Designing a nanobody against holo-[acyl-carrier-protein] synthase

How can a binder cover oily side chains when charged ones lie all around them? Burying hydrocarbon is usually favorable, but burying a charge without a partner is costly. This site on holo-[acyl-carrier-protein] synthase, from an unclassified Candidatus Omnitrophota organism, mixes both kinds of residue across helices, strands and a loop.

Target sequence, possibly one domain of the protein: MKKNTSKKNPNQAIGIDIVEIKRLARVSKKWGRGFLDKVYTPRELSYANSKRFPYQHLAARFAAKEAIFKALGEVEDNFVGWKNVEILNDAYGKPLVVWHGTAEKVRKKRKLKDVVVSLSHTENYAVASAMLIF

Starting nanobody: QVQLVESGGGLVQPGGSLRLSCVASGFTLSYFTMNWFRQAPGKEREFVAGVRKDGVTTYYADSVKGRFTVSRDDAKNTVYLQMNSLKPEDTGVYYCKRVLSLRGPELWGQGTQVTVSS

Here is the predicted structure of the unmutated complex.
Amino acid sequence: MKKNTSKKNPNQAIGIDIVEIKRLARVSKKWGRGFLDKVYTPRELSYANSKRFPYQHLAARFAAKEAIFKALGEVEDNFVGWKNVEILNDAYGKPLVVWHGTAEKVRKKRKLKDVVVSLSHTENYAVASAMLIF
Amino acid sequence: QVQLVESGGGLVQPGGSLRLSCVASGFTLSYFTMNWFRQAPGKEREFVAGVRKDGVTTYYADSVKGRFTVSRDDAKNTVYLQMNSLKPEDTGVYYCKRVLSLRGPELWGQGTQVTVSS
């Protein structure tokens, strides 16, 4: 009786987000460490601050985190930790997602096999997409 | 003066209902995702329910699904939590939280006590 209930089991979920870089800069300047330390890990901050235009990189990571949160949408009851979804780069500059704390629990519960993130920006906006593979 | 004020808590028997309200002051609620958390004595604060700024996307902890309903009225700058079929396990202080966004940092209310006892 129950066995046509697999309709909500796609092998993939996708999320997308766009961030106005100037808005990120304004909120970061206004709230300082009170904002930045809630969103970004030390590694993310260090990476962005090593770049000529730090806010482009911070905005891209904010968008990436949001895209991932959106893609997880169905099972997000413990997913309120911005720092628990850490966006780093591999040796070739590709985005890598590292899962911590509550986000790691969600990753395991959902049996997430992989996540693929793509980032892009203009002078004014950063965009990220995330594909979760189960 | 930016703040969140919860109300509507109280003492209720098991199986009863309560409706919590969270009134936002000093900012526009419609820009923020809003969550409810609770904390029982001796335990960590835990997520209960949330509603995105789109006003339609909602999330619930497994322990409250089917019993609780979160909603928002952005015109009144207020978030609600309708709690039905209450259990002793639902006892705790309930907090409203403004989720961090590009419009500002996270913000917590002071909390409202909910006690479910026979």

Each chain is numbered sequentially, without an antibody numbering scheme. All structures and outcomes here are computed, and none has been checked by experiment. Each variant is built from the running best and compared with it.

Q: What happens with R52K in the binder's CDR2 and L100S in its CDR3?

A: Predicted binding is much weaker, and the starting design stays. Binder Arg52 only grazes target Phe69 and Lys70, while Leu100 nestles against target Phe35, Lys38, Val39 and Trp82. The variant cannot be placed reliably. Small, polar serine probably leaves that oily patch uncovered, though the two mutations cannot be separated.

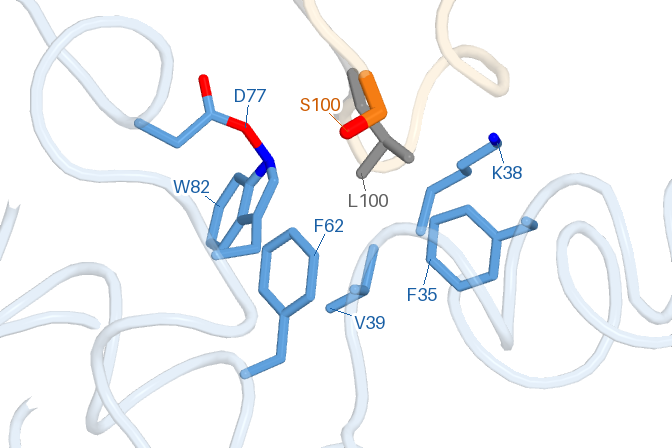
L100S near target Phe35, Lys38, Val39 and Trp82, with the old side chain gray, the new one orange and target residues blue. The close-ups each come from a single predicted structure, whose polar contacts are dashed; the discussion ignores those that don't recur across predictions.

Q: How do R103L and G104S in CDR3 fare?

A: They come out far behind in the prediction and are dropped. Binder Arg103 lies against target Arg23, positive beside positive, and Gly104 brushes target Trp31. Leucine removes the like charge, yet no dependable complex emerges. The loop may need glycine's flexibility at 104.

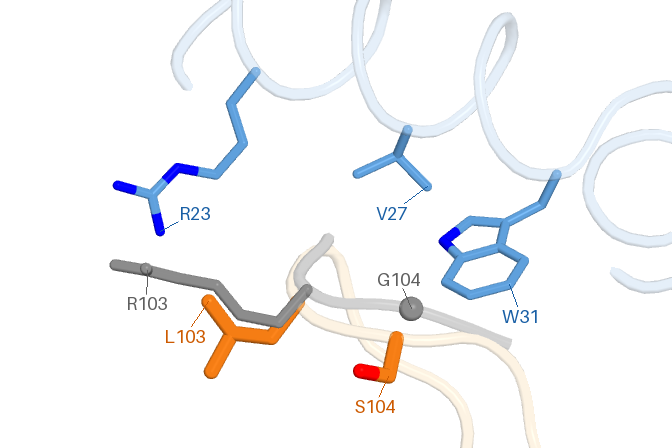
R103L and G104S beside target Arg23, Val27 and Trp31.

Q: What about K53D and Y59K in CDR2, with R103Y in CDR3?

A: Predicted binding is stronger, and all three enter the running best. Binder Tyr59 only skims target Gly73, whereas Lys59 forms a salt bridge with Glu74 and rests on Val75. Tyr103 keeps the contact with target Arg23 without the repulsion. Position 53 has no lasting partner before or after.

The nanobody also repositions. Its Asp62 loses a salt bridge to target Lys109, but its Thr33 meets Val75, Asn35 hydrogen-bonds to the Val75 backbone, and Phe37 reaches Glu76. The gain may owe much to this closer fit on the target loop.

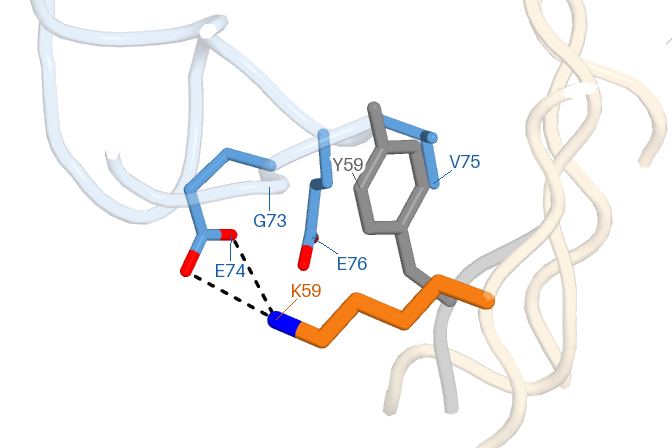
Y59K beside target Gly73, Glu74, Val75 and Glu76.

Q: What do L100F and Y103V do to CDR3?

A: Predicted binding is essentially unchanged, so neither is kept. Binder Phe100 retains leucine's partners, which now include target Phe62, and adds Trp31, while binder Leu102 gains target Val27 and Phe35. However, Val103 hardly reaches target Arg23, and binder Arg52 loses Val75. Gains and losses may cancel.

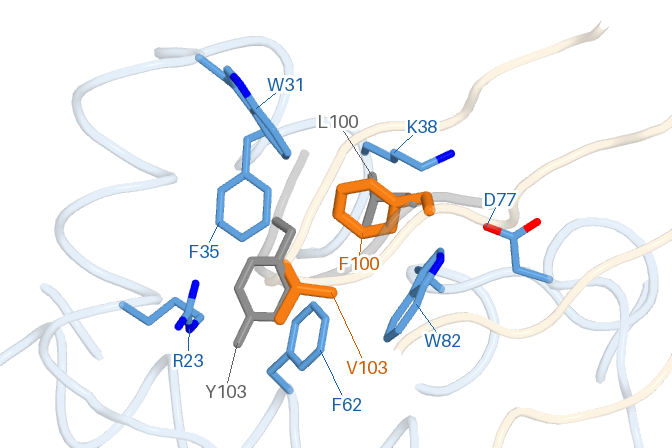
L100F and Y103V with target Arg23, Trp31, Phe35 and Trp82.

Q: And if L100F comes with V56D in CDR2?

A: This variant is predicted to bind better and becomes the running best. Binder Phe100 again adds target Trp31, and Leu102 again gains Val27 and Phe35, this time with Tyr103 in place. Neither valine nor aspartate at 56 has a regular partner. The larger ring plausibly fills the aromatic patch more fully, although Asp56 could contribute indirectly.

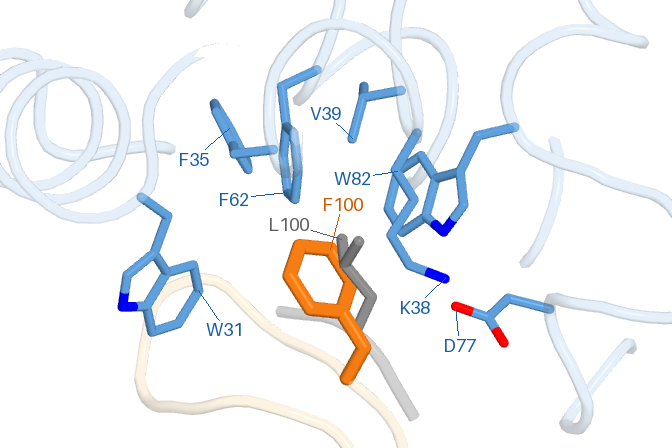
L100F among target Trp31, Phe35, Phe62 and Trp82.

Q: What follows from T57K in CDR2 and L102H in CDR3?

A: Predicted binding is far weaker, and both are discarded. Binder Thr57 lightly touches target Gly73 and Val75. Leu102 sits among target Val19, Arg23, Leu24, Val27, Phe35 and Phe62. The variant has no trustworthy placement, perhaps because histidine's polar ring suits those largely hydrocarbon surroundings poorly.

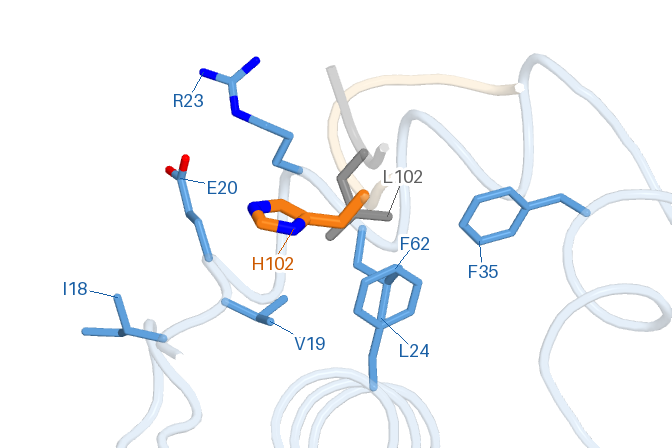
L102H near target Val19, Arg23, Leu24, Phe35 and Phe62.

Q: How does T33S in CDR1 do alongside F100L in CDR3?

A: The pair comes out behind in the prediction, leaving the running best unchanged. Lacking threonine's methyl group, binder Ser33 scarcely meets target Val75, and Leu100 gives up Trp31. Binder Asn35, Phe37 and Arg52 lose contacts with the target's Val75 backbone, Glu76 and Lys70, respectively. A new salt bridge from binder Glu106 to target Lys38 apparently does not compensate.

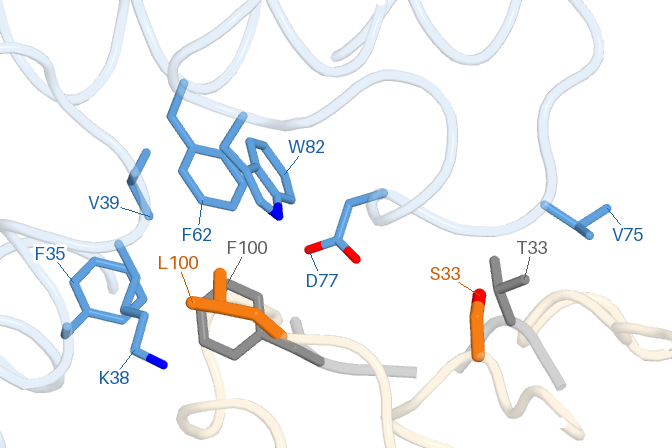
F100L and T33S with target Phe35, Phe62, Val75 and Trp82.

Q: What is the effect of N35D in CDR1 with F100S in CDR3?

A: The variant is predicted to bind much worse and is set aside. Binder Asn35 hydrogen-bonds to the backbone of target Val75, and aspartate would bring a negative charge near Glu76 while losing the amide's ability to donate hydrogen bonds. Serine removes the ring covering target Phe35 and Trp82. Either could explain why no convincing complex forms.

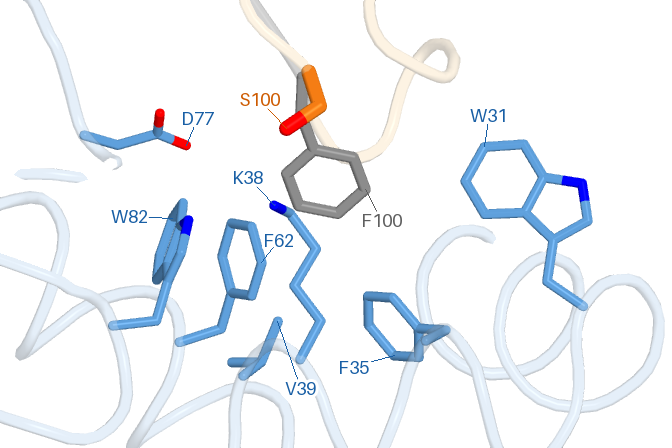
F100S, laid onto the earlier design's pose, near target Trp31, Phe35 and Trp82.

Q: What comes of V99L and G104R in CDR3?

A: Predicted binding is much weaker, so neither carries forward. Binder Val99 only brushes target Val75 and Asp77, as Gly104 does Trp31, and the variant's position is uncertain. Such light contacts explain little, though larger side chains might distort the loop.

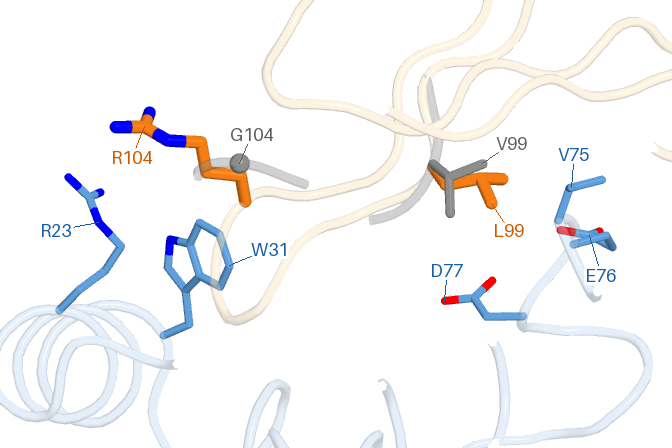
V99L and G104R, laid onto the earlier design's pose, near target Trp31, Val75 and Asp77.

Q: Where do Y103D and P105S in CDR3 lead?

A: The variant falls far behind in the prediction and is not kept. Binder Asp103 forms a salt bridge with target Arg23, where tyrosine lay against it, but Ser105 loses proline's contact with Trp31. An exposed ion pair may be worth less than the lost packing and proline's stiffening of the loop.

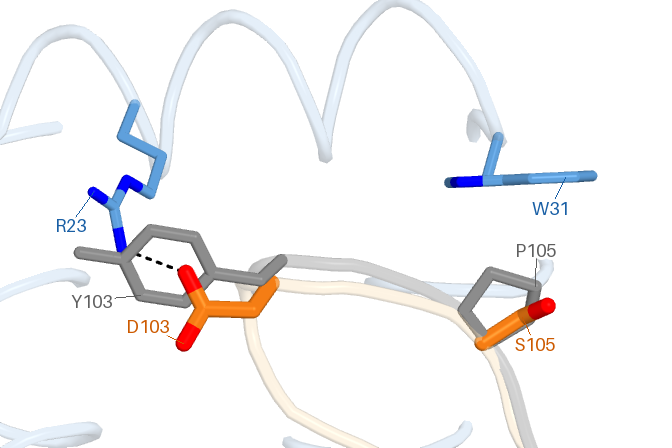
Y103D and P105S beside target Arg23 and Trp31.

Q: How do G50S and T58V in CDR2 turn out?

A: They are predicted to bind far worse, and the running best stands. Binder Ser50 grazes target Val75 just as glycine does, while Val58 loses threonine's faint touch there. Elsewhere, binder Asn35 loses its hydrogen bond, Phe37 leaves target Glu76, and Phe47 leaves Val75. Even a small side chain at 50 may crowd the target loop.

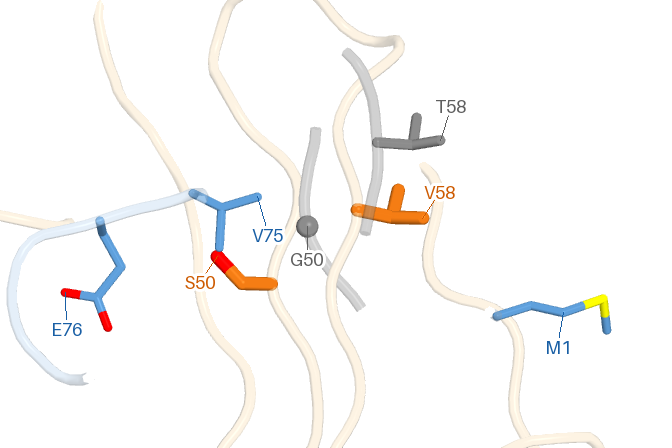
G50S and T58V near target Val75 and Glu76.

Q: What happens when V99L, F100H and G104S are combined in CDR3?

A: Predicted binding is far weaker, and all three are dropped. No reliable arrangement replaces the light contacts of binder Val99 and Gly104 or the broad ones of Phe100. Histidine is more polar than phenylalanine and may suit target Phe35 and Trp82 less, but both other mutations also appear in earlier variants that fare badly.

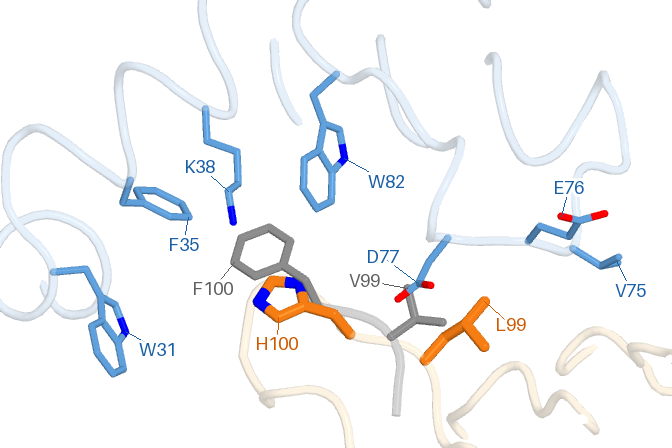
F100H and V99L with target Phe35, Val75, Asp77 and Trp82.

Q: What do F100Y and L102W bring to CDR3?

A: This pair comes out far behind in the prediction and is discarded. Binder Trp102 keeps all of leucine's partners, but Tyr100 retains only target Lys38, losing Trp31, Phe35, Val39, Phe62 and Trp82. Tyrosine's hydroxyl may resist burial, or the bulky tryptophan may displace its neighbor.

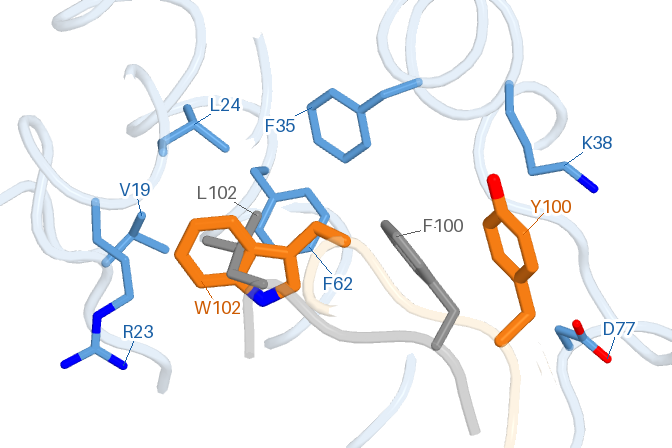
L102W and F100Y near target Leu24, Phe35, Lys38 and Phe62.

Q: What about M at position 100 and I at 101, that is, F100M and S101I in CDR3?

A: Predicted binding is much weaker, so the running best remains. Binder Met100 holds none of phenylalanine's contacts consistently. Position 101 trades a glancing touch on target Trp31 for one on Phe62, and binder Leu102 loses Val27. Both new residues are hydrophobic, which suggests that shape matters too.

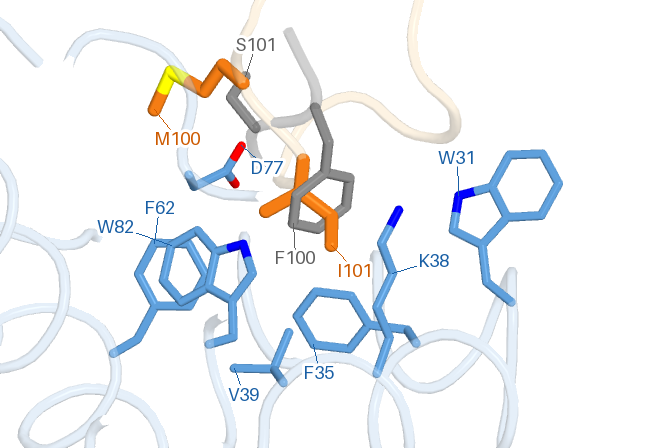
F100M and S101I near target Trp31, Phe35, Phe62 and Trp82.

Q: How do D53R and T58L in CDR2 compare?

A: They come out ahead in the prediction, and both join the running best. Binder Asp53 has no stable partner, whereas Arg53 forms a salt bridge with target Asp17. Leu58 loses threonine's slight contact with Val75. The bridge is the likelier cause, and since the original Lys53 makes none, arginine's reach or the nanobody's altered position may matter.

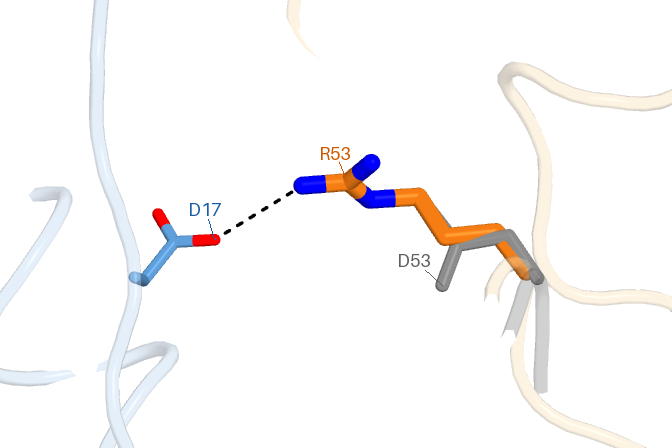
D53R beside target Asp17.

Q: What results from D56G in CDR2 and Y103R in CDR3?

A: The variant is predicted to bind much worse, and neither mutation is kept. Binder Gly56 loses the faint contact that Asp56 now makes with target Lys70, and Arg103 again sets a positive charge against target Arg23. Binder Phe100 and Pro105 regain target Trp31, while Phe47 loses Phe79. Repulsion is a plausible cause, though glycine may also loosen CDR2.

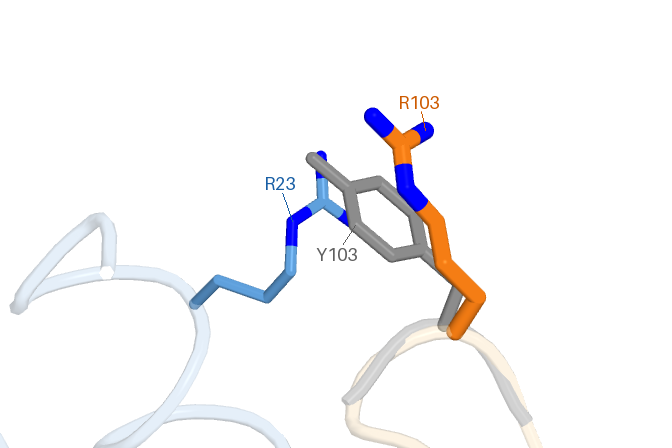
Y103R beside target Arg23.

The overall best design carries K53R, V56D, T58L, Y59K, L100F and R103Y. It is predicted to bind far better than the start, with a confidently modelled interface.

Final sequence: QVQLVESGGGLVQPGGSLRLSCVASGFTLSYFTMNWFRQAPGKEREFVAGVRRDGDTLKYADSVKGRFTVSRDDAKNTVYLQMNSLKPEDTGVYYCKRVFSLYGPELWGQGTQVTVSS

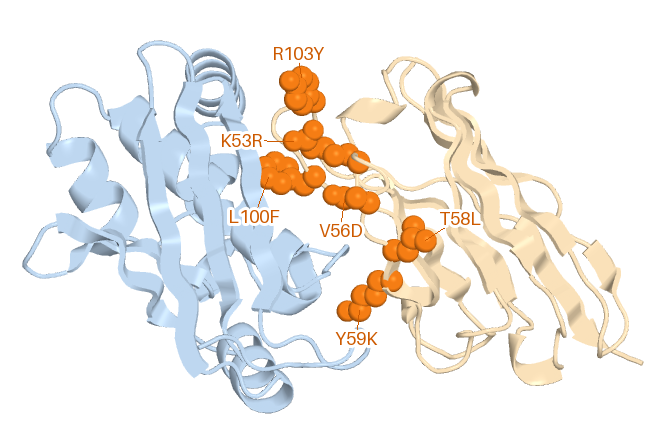
The final complex, with the target pale blue, the binder pale orange and side chains that differ from the start as orange spheres.

What does this target want from a binder? Because mutations always come in groups, single positions are judged by inference. The predictions favor a hydrophobic CDR3, with Phe100 against target Phe35, Lys38, Val39, Phe62 and Trp82, and Leu102 against Arg23, Leu24, Val27, Phe35 and Phe62. Beside them, uncharged Tyr103 covers target Arg23.

They also favor a close fit around target Val75 and Glu76, supplied by binder Thr33, Asn35, Phe37 and Phe47, with Asn35 providing hydrogen bonds. Opposite charges complete the modelled interface: binder Arg52 pairs with target Glu66, Arg53 with Asp17, Asp54 with Lys70, Lys59 with Glu74, and Lys97 with Glu76.

The predictions argue against polar residues or methionine at binder position 100, histidine or tryptophan at 102, and either charge at 103. They likewise favor keeping Gly50, Val99, Gly104 and Pro105, even though these touch the target only lightly or inconsistently.